# Designing an antibody Fv against a bacterial 3-methyl-2-oxobutanoate hydroxymethyltransferase

Target sequence: MKNILLTFAILFSAFVSAQANEVDVKNTINLFFDAFHKQDSVQLKAVATNTVILQTIGADKDGNTVVKTESYSDFIKNIVSIPEEVNFKEKLTSYTIKIDGDMANAWTEYEFWLNGKFSHCGVNSFQLFKDNGEWKIIYLIDTRRKKGCN

Starting Fv: VH: EVQLVESGPALVKPTQTLTLTCSFSGFSLFFAIALLSWIRQPPGKALEWLALIILLPDSGYITYSSSLKTRLTISKDTSKSQVVLTMTNMDPVDTATYYCARHVKNDPAVPDKRSLWGRGTLVTVSS VL: QPVLTQPPSASGTPGQRVTISCSGSSSNNEEMKFSWYQQVPGTAPKLLIYGENRDFSGVPDRFSGSKSATSASLAISGLQSEDEADYYCAARDLSDPSSMVFGGGTKLTVL

Backbone model:
């Protein structure tokens, strides 16, 4: 009877710790999108490493699927320069998070809205690392599509 | 460096359809939201806004001047970095210099980003 | 659709301060986002002011803007002969960004 109760206490503590780690990863991702929506260059820099890689998958002019890379500093410049008349919102509709020590990945489904109207949906694929107790983004790649949403 | 260039015919006859192309460079559509406009100016008269496009890689949001919307269509070819304005049923009163422009928010954190206008293209509507 | 009213002309002598007003129709008292453009004859318009902020990449600090919910003012201090141009205000209603409008323009003469 004592061994069974001790076993349950150990398992419960591990479960609570795993949930806290996922919440911390989720919080970093939510801080990224909060900064994105507020066009906050300081916070956008703070959630990522200096060497973060940003990519997107799309079609070129011939219809071939390609991967494009942009520097994170150029991405920030593009975001902060969007005029106030453009009301943009990326809504995350799901999170799938995997953690192995100081490494995490997150698969986030999203909808993108412009001026209150649906624009497109897709997925963000994040890689993160834990830097002195804080999760920071080291890689982001996304897709986008107009069909097959919901 | 961001650049915008308007192109199209210098002369159009009444009732014909005008097609103007705005070619742009110096920014990536894969990672950016761009706000573009078409504006015209009749000789010696005020600027008149025609249409707005919020441009994304595979989508966008387009609005037209309410007084002209039945005559205006915008299409885009993001792979060619082009936005195309079509205006039907041209009339001599439509004689103007036509501009495309990119709008940005000025922000001290990004002093290099600025709104730019093309140099314009004069379209004369005459029989 | 909002209507922007500017005086059709303004004048000043070199060194003076000149202001150009822009008032919008206020049928709903919605906040508007204003901008100011300079157009030297024969050239494309140039952005001077977005909201209350000067375009930092080439606009002299003697140009400044102010605004309220439905009006704006462009000020030019230390007026110079090259400031002779047409000045346009433009606005968007932040509640309906689909409506962009220009004022009629103000011709500034430097005497």
């Amino acid at each position: 009877m004592k061994n069974i109760l001790l076993t349950f206490a150990i398992l419960f503590s591990a479960f609570v710790s795993a949930q806290a780690n996922e919440v911390d990863v989720k919080n970093t991702i939510n801080l990224f999108f909060d900064a994105f929506h507020k066009q906050d260059s300081v916070q956008l820099k703070a959630v990522a490493t200096n060497t973060v890689i940003l990519q997107t998958i799309g079609a070129d002019k011939d219809g071939n699927t390609v991967v494009k890379t942009e520097s994170y500093s150029d991405f920030i410049k593009n975001i902060v320069s969007i005029p106030e008349e453009v009301n943009f919102k990326e809504k995350l509709t799901s999170y799938t998070i995997k953690i192995d020590g100081d490494m995490a990945n997150a698969w986030t489904e999203y909808e993108f809205w412009l001026n209150g109207k649906f624009s497109h949906c897709g997925v963000n694929s994040f890689q993160l690392f834990k830097d002195n107790g804080e999760w920071k983004i080291i890689y982001l790649i996304d897709t986008r599509r107009k069909k097959g949403c919901n | 460096e961001v650049q915008l260039v308007e192109s199209g015919p210098a002369l159009v006859k009444p009732t014909q359809t005008l097609t103007l192309t705005c070619s742009f460079s110096g920014f990536s559509l894969f990672f950016a939201i761009a706000l573009l406009s078409w504006i015209r100016q009749p000789p010696g008269k005020a600027l008149e806004w025609l249409a707005l496009i919020i441009l994304l890689p595979d989508s966008g949001y387009i609005t037209y001047s309410s007084s002209l919307k039945t005559r205006l269509t915008i299409s885009k070819d993001t792979s060619k970095s082009q936005v195309v304005l079509t205006m039907t049923n041209m009339d001599p009163v439509d004689t103007a210099t036509y501009y495309c422009a990119r709008h940005v928010k000025n922000d001290p954190a990004v002093p290099d980003k600025r709104s730019l206008w093309g140099r314009g293209t004069l379209v004369t509507v005459s029989s | 659709q909002p209507v922007l009213t500017q005086p059709p002309s303004a004048s000043g002598t070199p060194g003076q301060r000149v202001t150009i007003s822009c008032s919008g129709s206020s049928s709903n008292n919605e906040e508007m986002k204003f901008s100011w453009y300079q157009q030297v004859p024969g050239t494309a318009p140039k952005l001077l002011i977005y909201g209350e902020n000067r375009d930092f990449s080439g606009v002299p600090d003697r140009f400044s803007g102010s605004k309220s919910a439905t009006s704006a003012s462009l000020a030019i201090s230390g007026l110079q002969s090259e400031d002779e141009a047409d000045y346009y205000c433009a606005a968007r209603d932040l509640s309906d960004p689909s409506s962009m409008v220009f004022g009629g323009g103000t011709k500034l003469t430097v005497l």

Residues are numbered sequentially along each chain. All structures and binding outcomes here come from prediction rather than experiment.

The site has a hydrophobic centre and a polar rim. Heavy-chain Phe30 and Phe31 lie across the target strands carrying Thr56 and Lys68. Heavy-chain Ile33, Leu35, Ile54 and Leu56 cover a nonpolar target patch that includes Ile82, Val86, Phe112 and Leu114. CDR-H3 meets the target helix around Ser81, while the light chain faces target Glu84 and Glu85 in the following loop.

## Trial 1: heavy-chain Phe31→Gln, Ile33→Phe and Ile54→Trp

Together, these replacements are predicted to impair binding severely. The variant cannot be placed reliably, so its contacts are unknown. Gln31 removes a ring that covered target Leu54–Thr56 and Lys68–Glu70, and the two new aromatics may crowd the nonpolar patch. The starting design remains the running best.

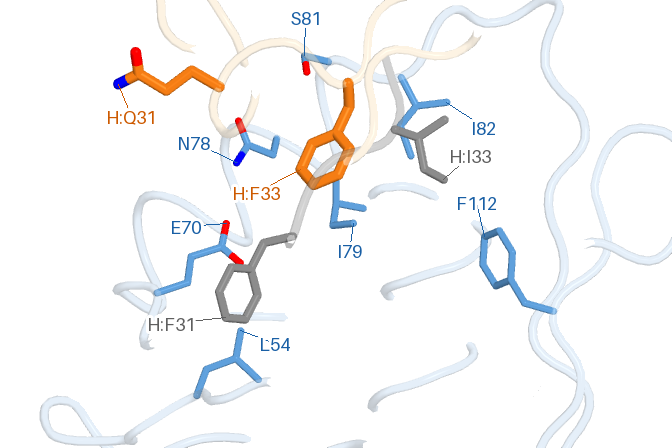
Heavy-chain Ile33→Phe and Phe31→Gln, with old side chains in gray, new ones in orange, and target residues including Leu54, Glu70, Ile82 and Phe112 in blue. In every panel, a dashed line is a polar contact in that particular model; a bond that most other predictions lack is treated as absent in the text.

## Trial 2: heavy-chain Ile33→Trp

With this replacement, the modelled interface deteriorates. Isoleucine sits against target Ile82, Phe88 and Phe112; tryptophan trades Phe88 for Phe36, Asn78 and Ile79. Meanwhile, heavy-chain Phe31 loses target Leu54 and Gln55, suggesting that the bulky indole fits only at its neighbour's expense.

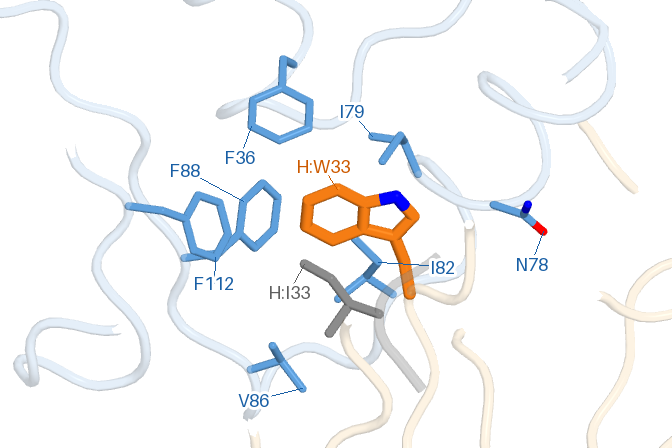
Heavy-chain Ile33→Trp with target Phe36, Ile82, Phe88 and Phe112.

## Trial 3: heavy-chain Ile54→Arg and Leu56→Tyr

This pair makes a far poorer predicted binder. The original side chains together cover target Val86, Phe112 and Leu114. A charge and a larger, more polar ring plausibly suit that greasy surface badly, but there is no dependable model of the new contacts.

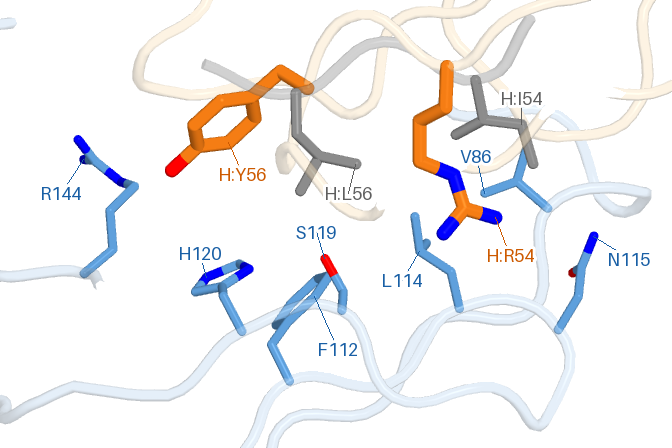
Heavy-chain Ile54→Arg and Leu56→Tyr, overlaid on the earlier pose, with target Val86, Phe112 and Leu114.

## Trial 4: heavy-chain Lys105→Tyr

Tyrosine here is predicted to be highly damaging. The lysine rests against target Ser81, and their backbones share a hydrogen bond. A rigid ring may be harder to accommodate than a flexible, positive chain, although the variant's placement is too uncertain to show why.

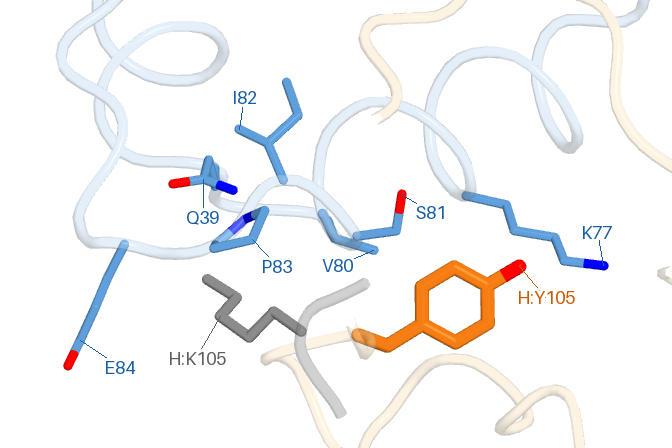
Heavy-chain Lys105→Tyr with target Gln39, Ser81 and Glu84.

## Trial 5: heavy-chain His103→Lys and Lys105→Arg, light-chain Ser98→Ile

The modelled interface improves with these three replacements, and the variant becomes the running best. Heavy-chain His103 only grazed target Pro83, whereas lysine lies along Pro83 and Glu85. Heavy-chain Arg105 keeps the backbone bond to target Ser81 and also reaches Gln39. Light-chain Ile98 meets target Glu85, where serine had no consistent partner.

Long, positive side chains seem well matched to this acidic loop, but the gain belongs to the three changes jointly.

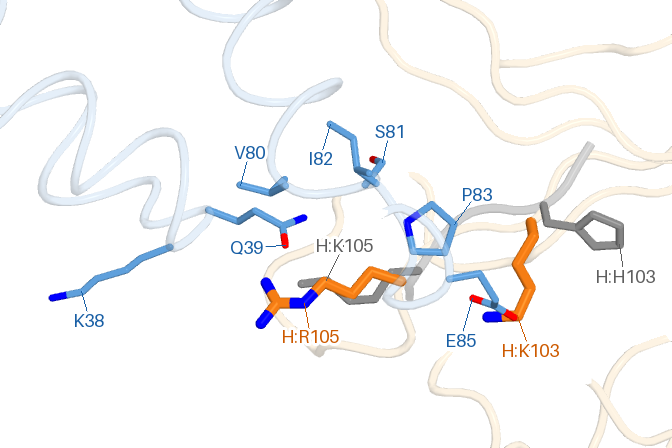
Heavy-chain Lys105→Arg and His103→Lys with target Gln39, Ser81, Pro83 and Glu85.

## Trial 6: heavy-chain Phe30→Tyr, light-chain Arg92→Trp

These replacements are predicted to improve binding, and both are carried forward. Heavy-chain Tyr30 keeps a ring against target Lys68 and adds a hydrogen bond to the Ala59 backbone, something the phenylalanine side chain cannot offer. Light-chain Trp92 still contacts target Glu85 but gives up arginine's salt bridge. Heavy-chain Asn106 also gains a backbone hydrogen bond to target Glu84. The new bonds may outweigh the lost charge pair, though neither replacement is tested alone.

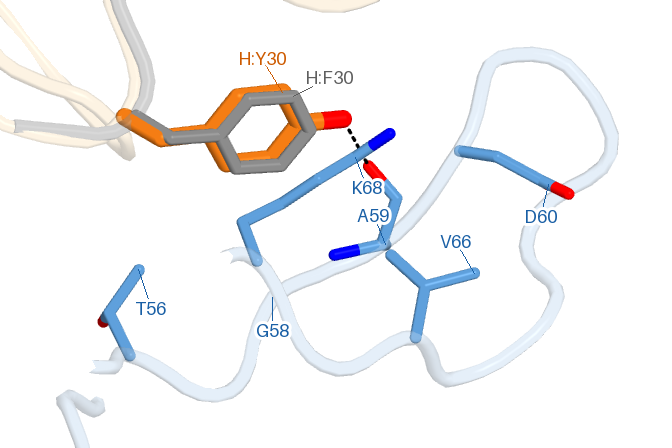
Heavy-chain Phe30→Tyr with target Thr56, Ala59 and Lys68.

## Trial 7: heavy-chain Ile33→Leu, Asp58→Phe and Ala109→Gly

The modelled interface deteriorates sharply with this combination. Leucine keeps isoleucine's partners, phenylalanine spreads from target Arg144 to His120, Arg145 and Lys146, and glycine loses a faint contact with target Val80.

Elsewhere, heavy-chain Lys103 loses the salt bridge it makes to target Glu84 in the running best, and heavy-chain Arg105 and Asn106 release that glutamate too. New light-chain bonds to it apparently do not compensate. Removing an acid beside a basic target patch, or loosening CDR-H3 with glycine, could contribute.

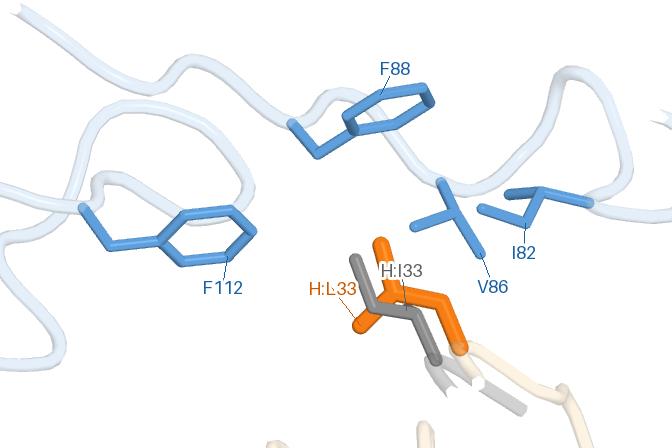
Heavy-chain Ile33→Leu with target Ile82, Val86, Phe88 and Phe112.

## Trial 8: heavy-chain Phe31→Ala and Ile33→Leu

This variant is a much poorer predicted binder than the running best. Alanine gives up the ring's broad coverage of the target strands and merely brushes Asn78. Leucine keeps target Ile82 and gains Asn78, but leaves Phe88 and Phe112. Since leucine retained those partners in trial 7, the missing ring is the likelier source of the rearrangement.

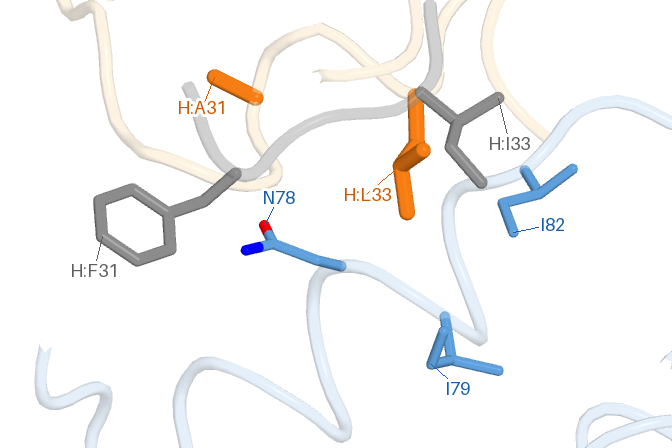
Heavy-chain Phe31→Ala and Ile33→Leu, with the old binder overlaid on the new pose, beside target Asn78, Ile79 and Ile82.

## Trial 9: heavy-chain Tyr30→Glu

Glutamate at this position is predicted to impair binding. It forms a salt bridge with target Lys68 but loses the bond to the Ala59 backbone, and heavy-chain Phe31 slips off target Leu54, Gln55 and Thr56. The charge pair appears to be worth less than a ring that helps seat the loop.

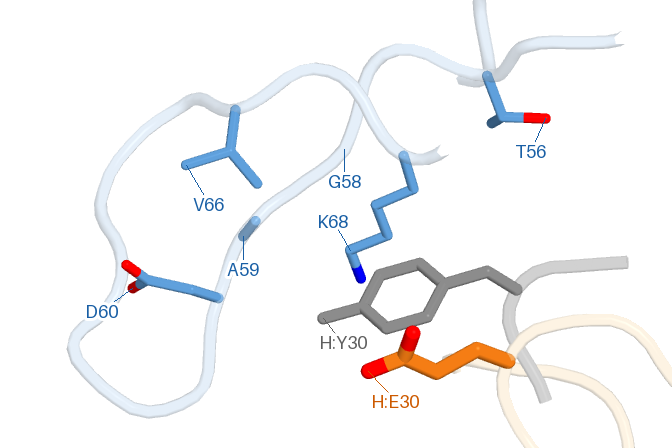
Heavy-chain Tyr30→Glu with target Thr56, Ala59 and Lys68.

## Trial 10: heavy-chain Ile54→Met and Ser59→Glu, light-chain Asp96→Tyr

This set is predicted to be very damaging. Methionine retains target Val86 and Leu114, while glutamate exchanges a hydrogen bond to target Ser119 for a salt bridge with Lys146. Light-chain Tyr96 forfeits aspartate's salt bridge to target Lys117 and finds no lasting substitute. Heavy-chain Phe31 again loses target Leu54–Thr56. Both losses may matter, but their shares cannot be separated.

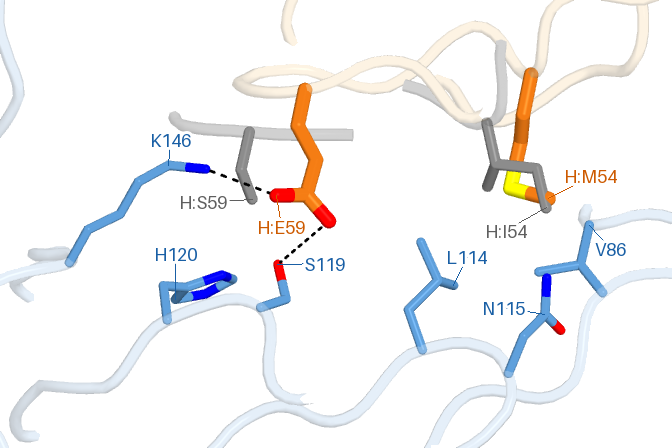
Heavy-chain Ile54→Met and Ser59→Glu with target Val86, Leu114, Ser119 and Lys146.

## Trial 11: heavy-chain Ser59→Ala

This replacement is predicted to be tolerated, with no clear gain, so the running best keeps serine. Alanine loses the hydrogen bond to target Ser119 and only skims Lys146, while light-chain Trp92 gains a hydrogen bond to target Glu85. The serine's bond therefore seems dispensable or easily offset.

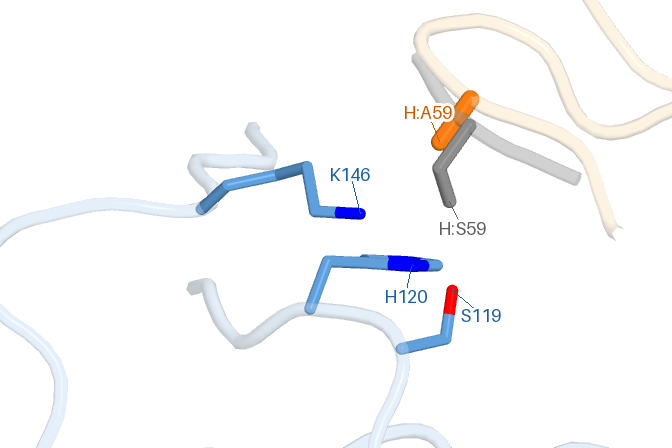
Heavy-chain Ser59→Ala with target Ser119, His120 and Lys146.

## Trial 12: heavy-chain Arg105→Tyr, light-chain Trp92→Tyr

The two tyrosines give a poorer predicted binder. Heavy-chain Tyr105 preserves the backbone bond to target Ser81, but loses arginine's contacts with Gln39 and Glu84 and its hydrogen bond to the Val80 backbone. Light-chain Tyr92 stays against target Glu85. Heavy-chain Lys103 loses its salt bridges to both target glutamates. Read alongside trial 4, this suggests that heavy-chain position 105 favors a flexible cation.

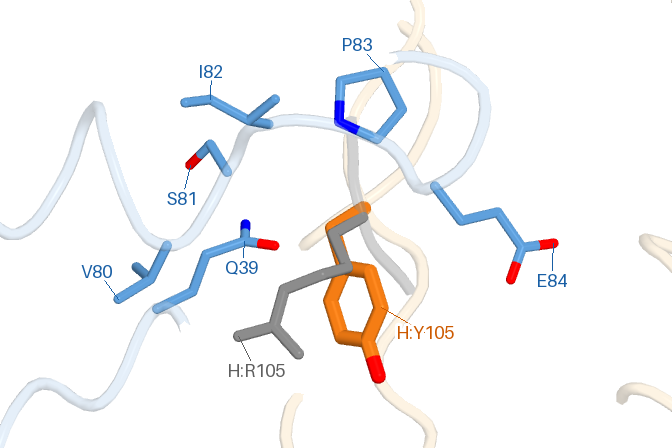
Heavy-chain Arg105→Tyr with target Gln39, Val80, Ser81 and Glu84.

## Trial 13: heavy-chain Asp58→Asn and Asn106→Arg

These replacements are predicted to impair binding greatly. The new asparagine still touches target Arg144 but lacks a complementary charge. The new arginine finds no stable partner, and the backbone bond from its position to target Glu84 disappears. Heavy-chain Lys103 and Arg105 also lose that glutamate. Extra positive charge near an acidic loop probably helps only if the geometry allows pairing.

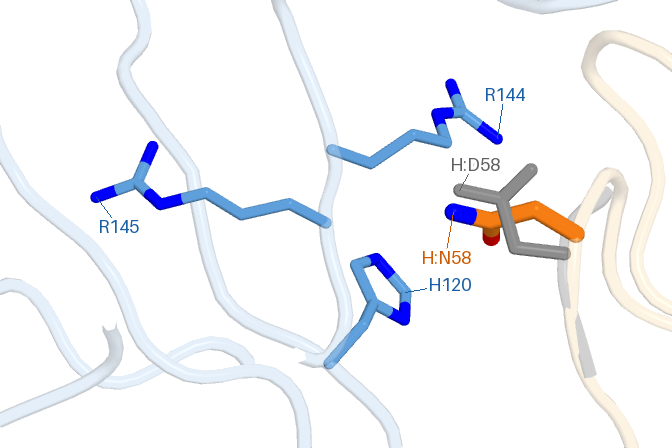
Heavy-chain Asp58→Asn with target His120, Arg144 and Arg145.

## Trial 14: heavy-chain Tyr61→Arg

Arginine here is predicted to be advantageous and joins the running best. Like tyrosine, it lies against target Leu114, but it also hydrogen-bonds to that residue's backbone. Light-chain Asp96 gains packing against target Lys117, while heavy-chain Ile33 loses target Phe88. The benefit plausibly comes from combining a nonpolar stem with a hydrogen-bonding tip.

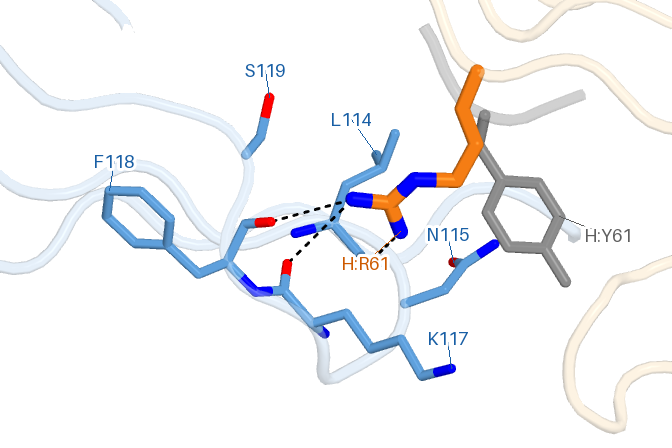
Heavy-chain Tyr61→Arg with target Leu114, Asn115 and Lys117.

## The resulting design

The overall best design comes from trial 14: VH: EVQLVESGPALVKPTQTLTLTCSFSGFSLYFAIALLSWIRQPPGKALEWLALIILLPDSGRITYSSSLKTRLTISKDTSKSQVVLTMTNMDPVDTATYYCARKVRNDPAVPDKRSLWGRGTLVTVSS VL: QPVLTQPPSASGTPGQRVTISCSGSSSNNEEMKFSWYQQVPGTAPKLLIYGENRDFSGVPDRFSGSKSATSASLAISGLQSEDEADYYCAAWDLSDPISMVFGGGTKLTVL

It carries heavy-chain Phe30→Tyr, Tyr61→Arg, His103→Lys and Lys105→Arg, with light-chain Arg92→Trp and Ser98→Ile. It is a far better predicted binder than the start, and its interface is modelled with confidence.

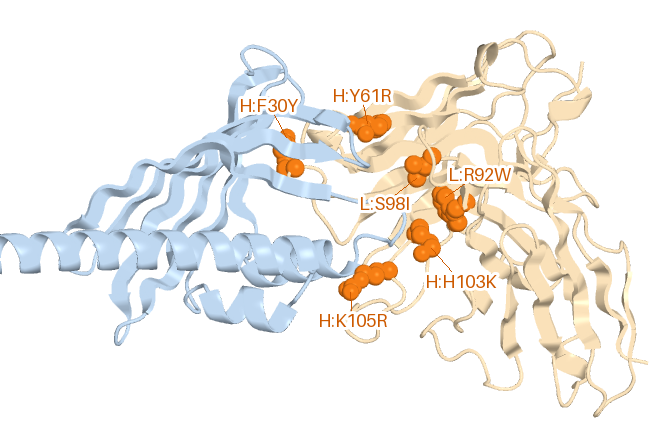
The whole final complex, with the target in pale blue, the binder in pale orange and the side chains that differ from the start as orange spheres.

## What this target wants from a binder

On the target strands, the predictions favor aromatic rings: heavy-chain Phe31 for broad packing and Tyr30 for a bond to the target Ala59 backbone. Over the nonpolar patch, they favor keeping the aliphatic heavy-chain Ile33, Ile54 and Leu56, with Arg61 reaching the target Leu114 backbone.

Around target Ser81, Glu84 and Glu85, they favor long cations at heavy-chain positions 103 and 105, supported by heavy-chain Asn106 and light-chain Trp92. Heavy-chain Asp58 and light-chain Asp96 complement target Arg144 and Lys117, respectively, although neither is tested alone. Heavy-chain position 59 can do without its hydroxyl.

The predictions argue against tryptophan at heavy-chain position 33, glutamate at 30 and tyrosine at 105. More broadly, they disfavor replacements that gain a local contact while pulling heavy-chain Phe31 off the strands or CDR-H3 away from target Glu84.